A histidine, flanked by a lysine and an arginine on a short helix, marked the centre of the site on this target, an AlpA family transcriptional regulator from Sutterellaceae. The binder was an antibody Fv, with residues numbered sequentially along each chain. All structures and outcomes here were computed, and none came from an assay.

Target sequence: MDNTTLLMDQAAVAAFMGISVTTFKHRRYSDKTRFPKPVEGLSAKLYWKREDIRKYVDGLGYLTEAAGQQTTTEPKSA

Starting antibody: VH: QVQLQESGPGLVQPSQSLSITCTVSGFSFTDRFYHWVRQSPGKGLEWLGVIAYDDDTIYNAAFISRLSISKDNSKSQVFFKMNSLQTNDTAIYFCVRLDDDKGALGYWGQGTLVTVSA VL: DVLMTQTPLSLPVSLGDQASISCRSSQTLYKPNIPQYLEWYLQKPGQSPKLLIYKASNRYSGVPDRFSGSGSGTDFTLKISRVEAADLGVYYCFQSRHDPLTFGGGTKLEIK

In silico complex, binder last:
Amino acid sequence: MDNTTLLMDQAAVAAFMGISVTTFKHRRYSDKTRFPKPVEGLSAKLYWKREDIRKYVDGLGYLTEAAGQQTTTEPKSA
Amino acid sequence: QVQLQESGPGLVQPSQSLSITCTVSGFSFTDRFYHWVRQSPGKGLEWLGVIAYDDDTIYNAAFISRLSISKDNSKSQVFFKMNSLQTNDTAIYFCVRLDDDKGALGYWGQGTLVTVSA
Amino acid sequence: DVLMTQTPLSLPVSLGDQASISCRSSQTLYKPNIPQYLEWYLQKPGQSPKLLIYKASNRYSGVPDRFSGSGSGTDFTLKISRVEAADLGVYYCFQSRHDPLTFGGGTKLEIK
Repeated sequence: MDNTTLLMDQAAVAAFMGISVTTFKHRRYSDKTRFPKPVEGLSAKLYWKREDIRKYVDGLGYLTEAAGQQTTTEPKSA
Repeated sequence: QVQLQESGPGLVQPSQSLSITCTVSGFSFTDRFYHWVRQSPGKGLEWLGVIAYDDDTIYNAAFISRLSISKDNSKSQVFFKMNSLQTNDTAIYFCVRLDDDKGALGYWGQGTLVTVSA
Repeated sequence: DVLMTQTPLSLPVSLGDQASISCRSSQTLYKPNIPQYLEWYLQKPGQSPKLLIYKASNRYSGVPDRFSGSGSGTDFTLKISRVEAADLGVYYCFQSRHDPLTFGGGTKLEIK
């Protein structure tokens, strides 16, 4: 049964978003009205759908760009 | 005004345990993230770990085998315990509250010096 | 662990000078659509660190506009346009993009 890429635990979500688990927890709490809800009733351990996290991250770029926040460009130098 | 105040033993002998209490006042204690950071001449500033509002903890892997962070919401206190101290654990230990809106370490206690000496 | 390398280790200035402090991370802090979790702190003698800059370029509450943070990826800079006596102390960068969270080694801003 190799279905792990559809559901992600806390560590996998943090890795997907490219942030520490600490920063993931900070972000989930501070942005709790927008942050995707975990899958209900699955287990005591929390899991998120990969697609929900991907859509959330994509939405951050739009909000950041519309608000004039940083994160708009890749580093120019190597 | 948010205030964090660390209270620790000052002097500890090698191989003993360190316990520090951080007392928080001036704002709601609950629904916050509390970090521990230490500062030593040899290693500078080191992040040790964090306790979340729901008591979940994340530790720096270098310390995880001997570090425990807990809290008591009814007393507005965060507790730091570290076992098996050695002389290179001599440092100033800080209790730090996250500024939630900024996602950054906005509120630092004054720190407590812990000296580990034979 | 992500190594945060600050240069210079010591930066002597005259009051009113511009100061520039570099912080370089051993791994990129850039991810599309994600803030660059890079902070700057000032620690004066006998005091705790105080937050100056968060998410690479945002000034914290009460921080004068003569402080500015910039950079992306692995290369970050803190600039002070006109140094005042209150700005003297040790500056640290800090990253929370990678576990474990790590500080730079510090840059001491001091009078010539």

In the starting model, target H26 lay against heavy F33 and L98 and formed a hydrogen bond with heavy H35. The heavy chain also covered target K25 and Y29. Light CDR3 followed the target from the G18–S20 loop into the helix at V21–T23, while light CDR1 reached M17, R27 and a second helix around V57. Each mutant was compared with the parent, meaning the best design up to that point.

Heavy D100→T outperformed the starting antibody in silico. In heavy CDR3, the aspartate had only grazed target Y29 and S30, whereas the threonine settled against both. Threonine carries a methyl group and no charge, which probably made it easier to bury beside an aromatic ring, and its hydroxyl remained compatible with a polar edge. This mutant became the parent.

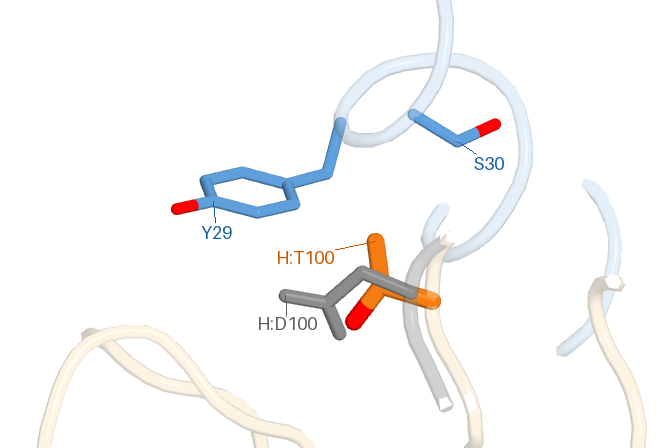
Heavy D100→T beside target Y29 and S30, with the old side chain gray, the new one orange and target residues blue. The close-ups each come from a single predicted structure, whose polar contacts are dashed; the discussion ignores those that don't recur across predictions.

Light K31→H was predicted to impair binding severely. The lysine had rested on target M17, but the histidine made only glancing contact with M17 and V57. The antibody shifted, and although the backbone of heavy D31 gained a hydrogen bond to target Y29, light I34 lost its hold on V57. A short, rigid ring may have been unable to lie along this surface as a flexible chain could. The parent kept K31.

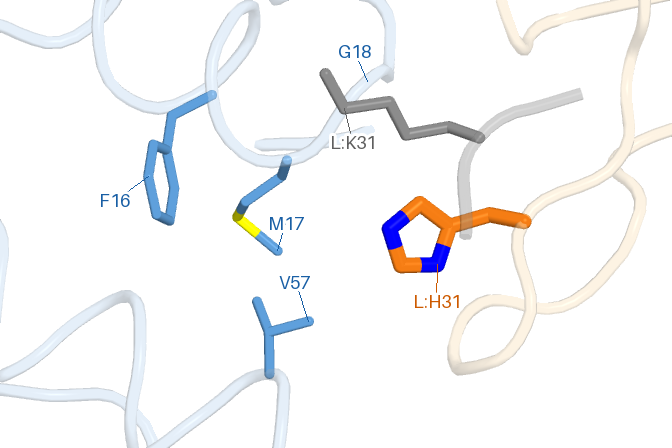
Light K31→H with target F16, M17, G18 and V57.

Light L101→P underperformed by a wide margin in silico. The leucine had packed against target T22, and with proline the complex could no longer be placed reliably, so there were no new contacts to interpret. Proline shortens the side chain's reach and restricts the backbone, either of which could have disturbed light CDR3. The change was discarded.

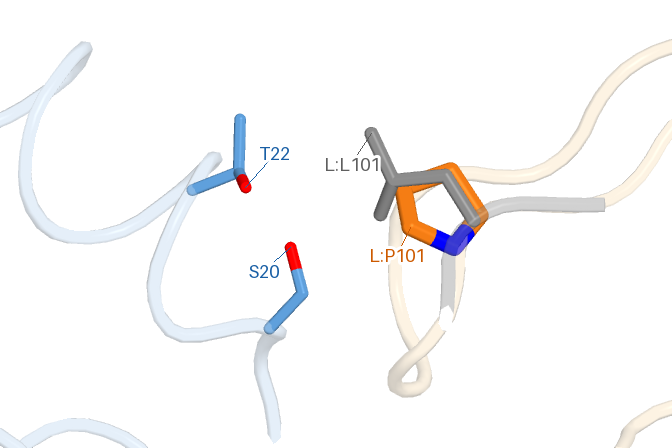
Light L101→P near target S20 and T22.

With light Y37→F, binding was predicted to weaken. Phenylalanine preserved the ring's contacts with target I19 and T23 but could not make the tyrosine's hydrogen bond to R27. Since the two residues differ only by a hydroxyl, this was a fairly clean indication that the polar contact mattered in addition to the ring. The tyrosine stayed.

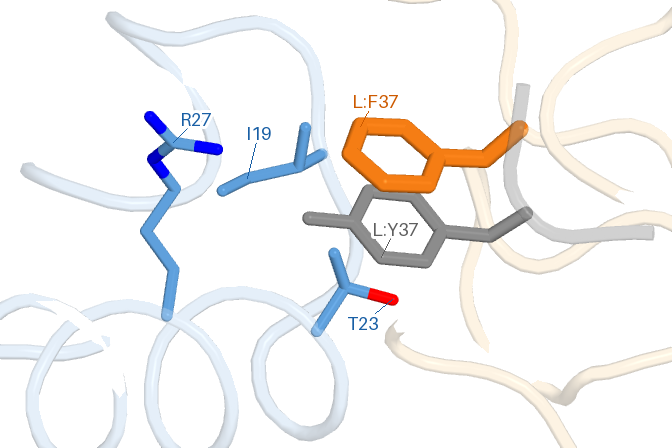
Light Y37→F among target I19, T23 and R27.

Heavy G103→I was predicted to improve binding. Glycine had made no consistent contact, while isoleucine lay against target H26, R27 and S30. Even polar residues offer surfaces for a hydrophobic side chain, such as the face of a histidine ring or the carbon stem of an arginine, and isoleucine appeared to fill unused space there. The antibody also repositioned: the backbones of heavy D31 and T100 gained hydrogen bonds to target Y29 and S30 respectively, and light I34 reached M17. The new parent carried both T100 and I103.

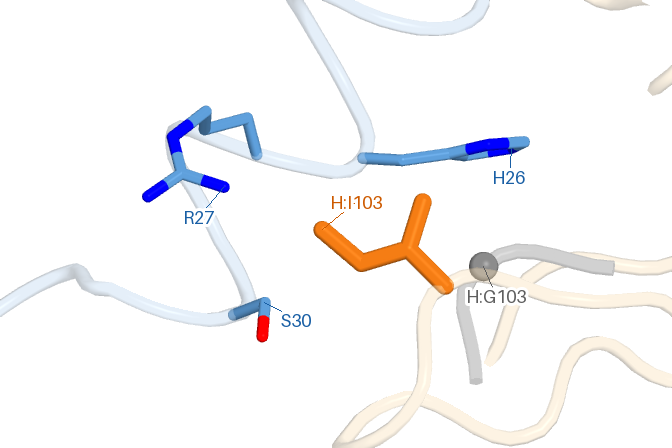
Heavy G103→I next to target H26, R27 and S30.

Light D99→V fell far below the parent in silico. The aspartate had sat against target S20 and formed a hydrogen bond with the backbone of V21, but the valine mutant yielded no trustworthy arrangement of the complex. The first turn of a helix exposes polar groups that need partners, and a branched, nonpolar side chain could offer them none, which may explain the loss. Valine was rejected.

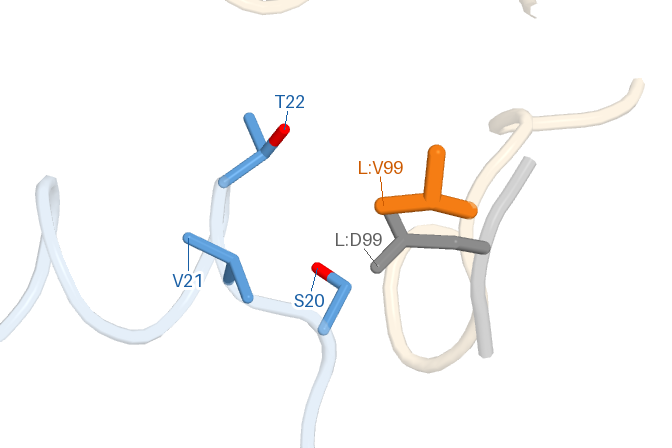
Light D99→V by target S20, V21 and T22.

For heavy F33→I, the prediction was a large loss of binding. The phenylalanine had spanned target K25, H26 and Y29, and without it the model found no dependable binding position. Both side chains are hydrophobic, so the broad, flat shape of the ring was probably what suited this face of the helix. F33 remained in the parent.

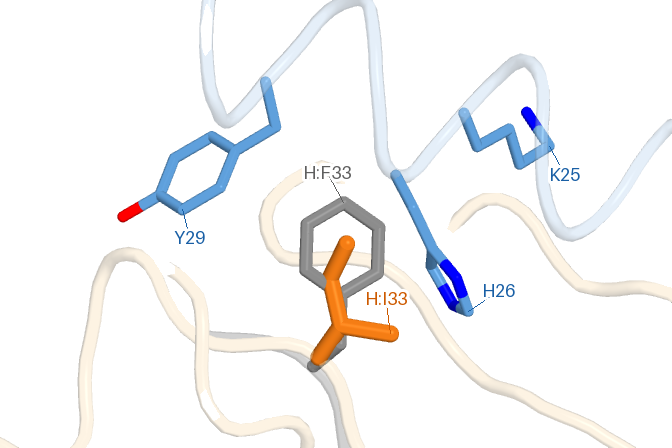
Heavy F33→I facing target K25, H26 and Y29.

Heavy I103→G + light I34→L + light Q36→D greatly underperformed in silico. Returning to glycine removed the contacts with target H26, R27 and S30. Light L34 still met M17 but no longer reached V57, and neither residue at light position 36 engaged the target consistently. As the antibody shifted, heavy D56 came to rest against target K25, while heavy T100 lost its backbone hydrogen bond to S30. The result agreed with the earlier benefit of I103, but the blame could not be divided among simultaneous changes. None was kept.

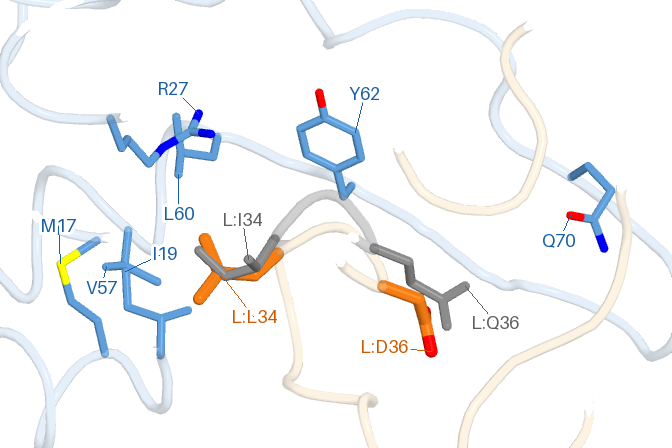
Light I34→L + Q36→D, shown with target M17, I19, R27, V57, L60, Y62 and Q70.

Light Y54→E left predicted binding essentially unchanged. This framework tyrosine had only brushed target E74, and the glutamate found no lasting partner. A close approach between the positive charges of light K55 and target R27 also disappeared, without any net benefit. The position seemed peripheral, and the parent was retained.

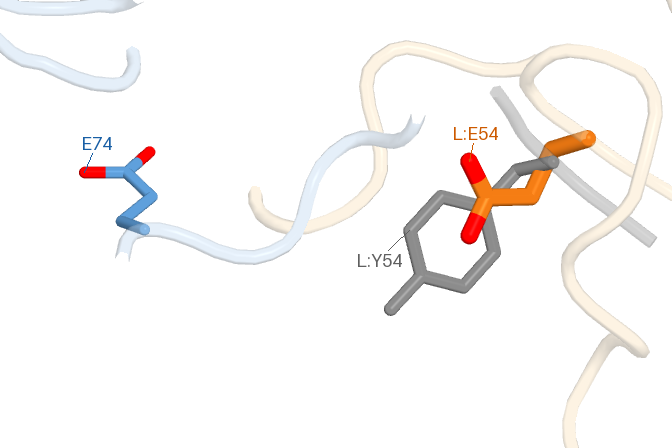
Light Y54→E and target E74.

Light S57→L performed on a par with the parent in silico. The serine in light CDR2 had skimmed target T72, and the leucine skimmed T71 instead. A larger hydrophobic group generally helps only when it has a surface to settle on, which this stretch near the target's C terminus apparently did not provide. The change was not carried forward.

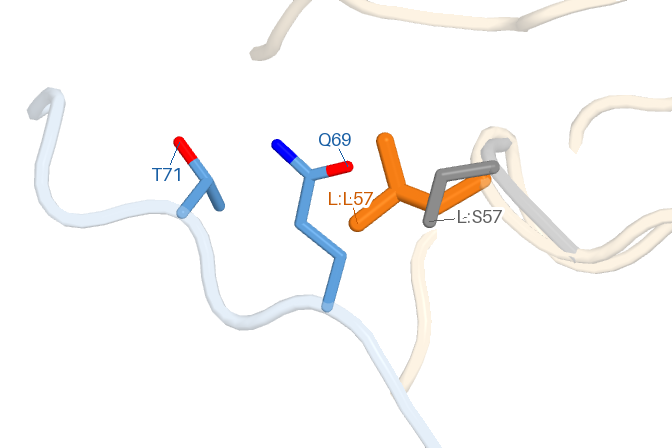
Light S57→L near target Q69 and T71, with the old antibody superimposed on the new pose.

Light K31→Q made no appreciable difference to predicted binding. Glutamine lay along target M17 and G18 just as lysine did in this parent. Taken with the histidine mutant, this suggested that the position needed a slender, flexible side chain more than a positive charge. With nothing gained, lysine was left in place.

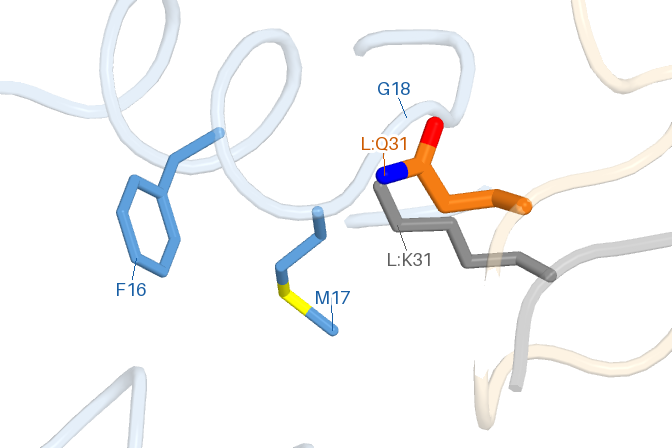
Light K31→Q alongside target F16, M17 and G18.

Light N33→D underperformed the parent in silico. Both residues packed against target V57, but the aspartate brought a negative charge close to target D58. Asparagine and aspartate are nearly identical in shape, so repulsion was the likeliest cause. The neutral N33 was kept.

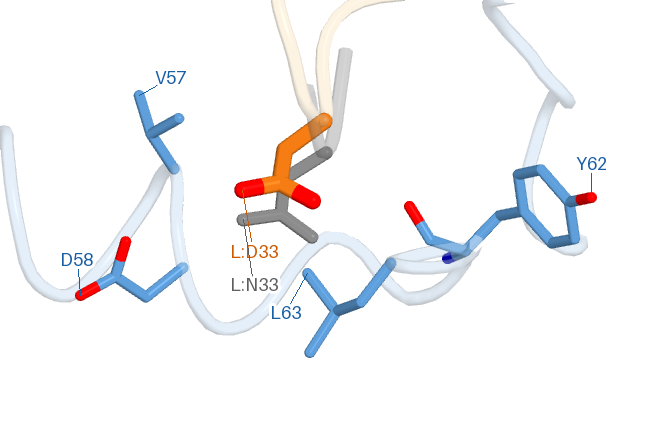
Light N33→D with target V57, D58, Y62 and L63.

Heavy I58→L was neutral in silico. Leucine covered the same target residues, V21, T22 and K25, and light Y37 picked up a contact with R27 that brought no clear advantage. This patch seemed to accept either branching pattern in a hydrophobic side chain of this size. The parent continued with isoleucine.

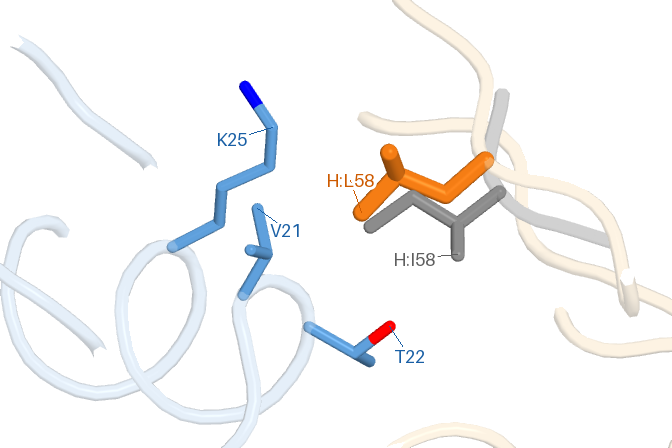
Heavy I58→L against target V21, T22 and K25.

Light S96→L + R97→H + D99→Q was predicted to improve binding. L96 kept the backbone hydrogen bonds to target S20 and T23, though it gave up the serine's side-chain bond to T23. H97 packed less against G18 than the arginine had, yet retained the hydrogen bond to that residue's backbone and the backbone pairing with S20. Q99 exchanged the aspartate's contacts with S20 and V21 for a hydrogen bond to T22. The antibody shifted as well, and light K31 gained a hydrogen bond to the backbone of target F16.

The gain could not be assigned to any single change. Still, glutamine's acceptance where valine had fared so poorly suggested that position 99 needed a polar group, though not necessarily a charge or the original bond to V21. All three changes entered the parent.

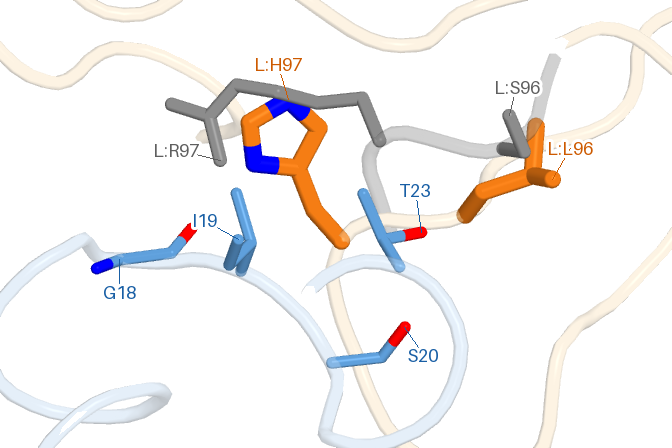
Light S96→L + R97→H beside target G18, I19, S20 and T23.

The reversion light L96→S roughly matched the parent in silico. Serine restored the side-chain hydrogen bond to target T23, the backbone bonds to S20 and T23 persisted, and light Q99 gained contact with S20. Position 96 therefore appeared to work mainly through its backbone, and the preceding gain more likely came from H97, Q99 or the two together. The parent kept L96.

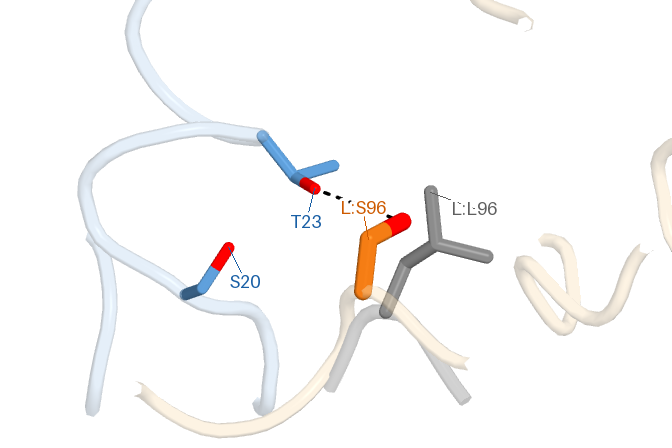
Light L96→S with target S20 and T23.

The best design overall combined heavy D100→T + G103→I with light S96→L + R97→H + D99→Q. It far outperformed the starting antibody in silico, and its interface was predicted with confidence.

Final antibody: VH: QVQLQESGPGLVQPSQSLSITCTVSGFSFTDRFYHWVRQSPGKGLEWLGVIAYDDDTIYNAAFISRLSISKDNSKSQVFFKMNSLQTNDTAIYFCVRLDTDKIALGYWGQGTLVTVSA VL: DVLMTQTPLSLPVSLGDQASISCRSSQTLYKPNIPQYLEWYLQKPGQSPKLLIYKASNRYSGVPDRFSGSGSGTDFTLKISRVEAADLGVYYCFQLHHQPLTFGGGTKLEIK

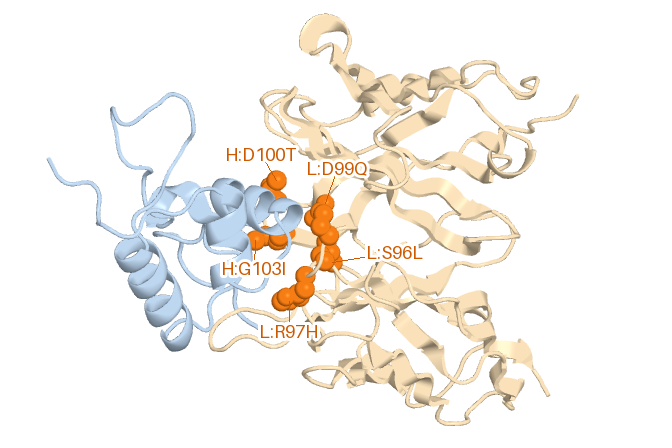
The final complex, with the target pale blue, the antibody pale orange and side chains that differ from the start as orange spheres.

Taken together, the predictions favored close coverage of the target helix around H26. That meant an aromatic ring at heavy 33 across K25, H26 and Y29, a small uncharged threonine at heavy 100, and hydrophobic bulk at heavy 103. Either isoleucine or leucine served at heavy 58. Heavy H35, Y53, D56 and L98 also lined this helix, with D56 forming a salt bridge to K25, but were never varied.

On the light chain, the models favored backbone hydrogen bonds from positions 96 and 97 to target S20 and T23, a polar side chain at 99, and leucine at 101 against T22. They also preferred a flexible lysine or glutamine at 31, a neutral amide at 33, and a tyrosine at 37 whose hydroxyl reached target R27. The choices they disfavored were isoleucine in place of the heavy 33 ring, histidine at light 31, valine at light 99, proline at light 101, and a negative charge beside target D58. The changes tried at light 54 and 57, facing the target's tail, offered no predicted gain.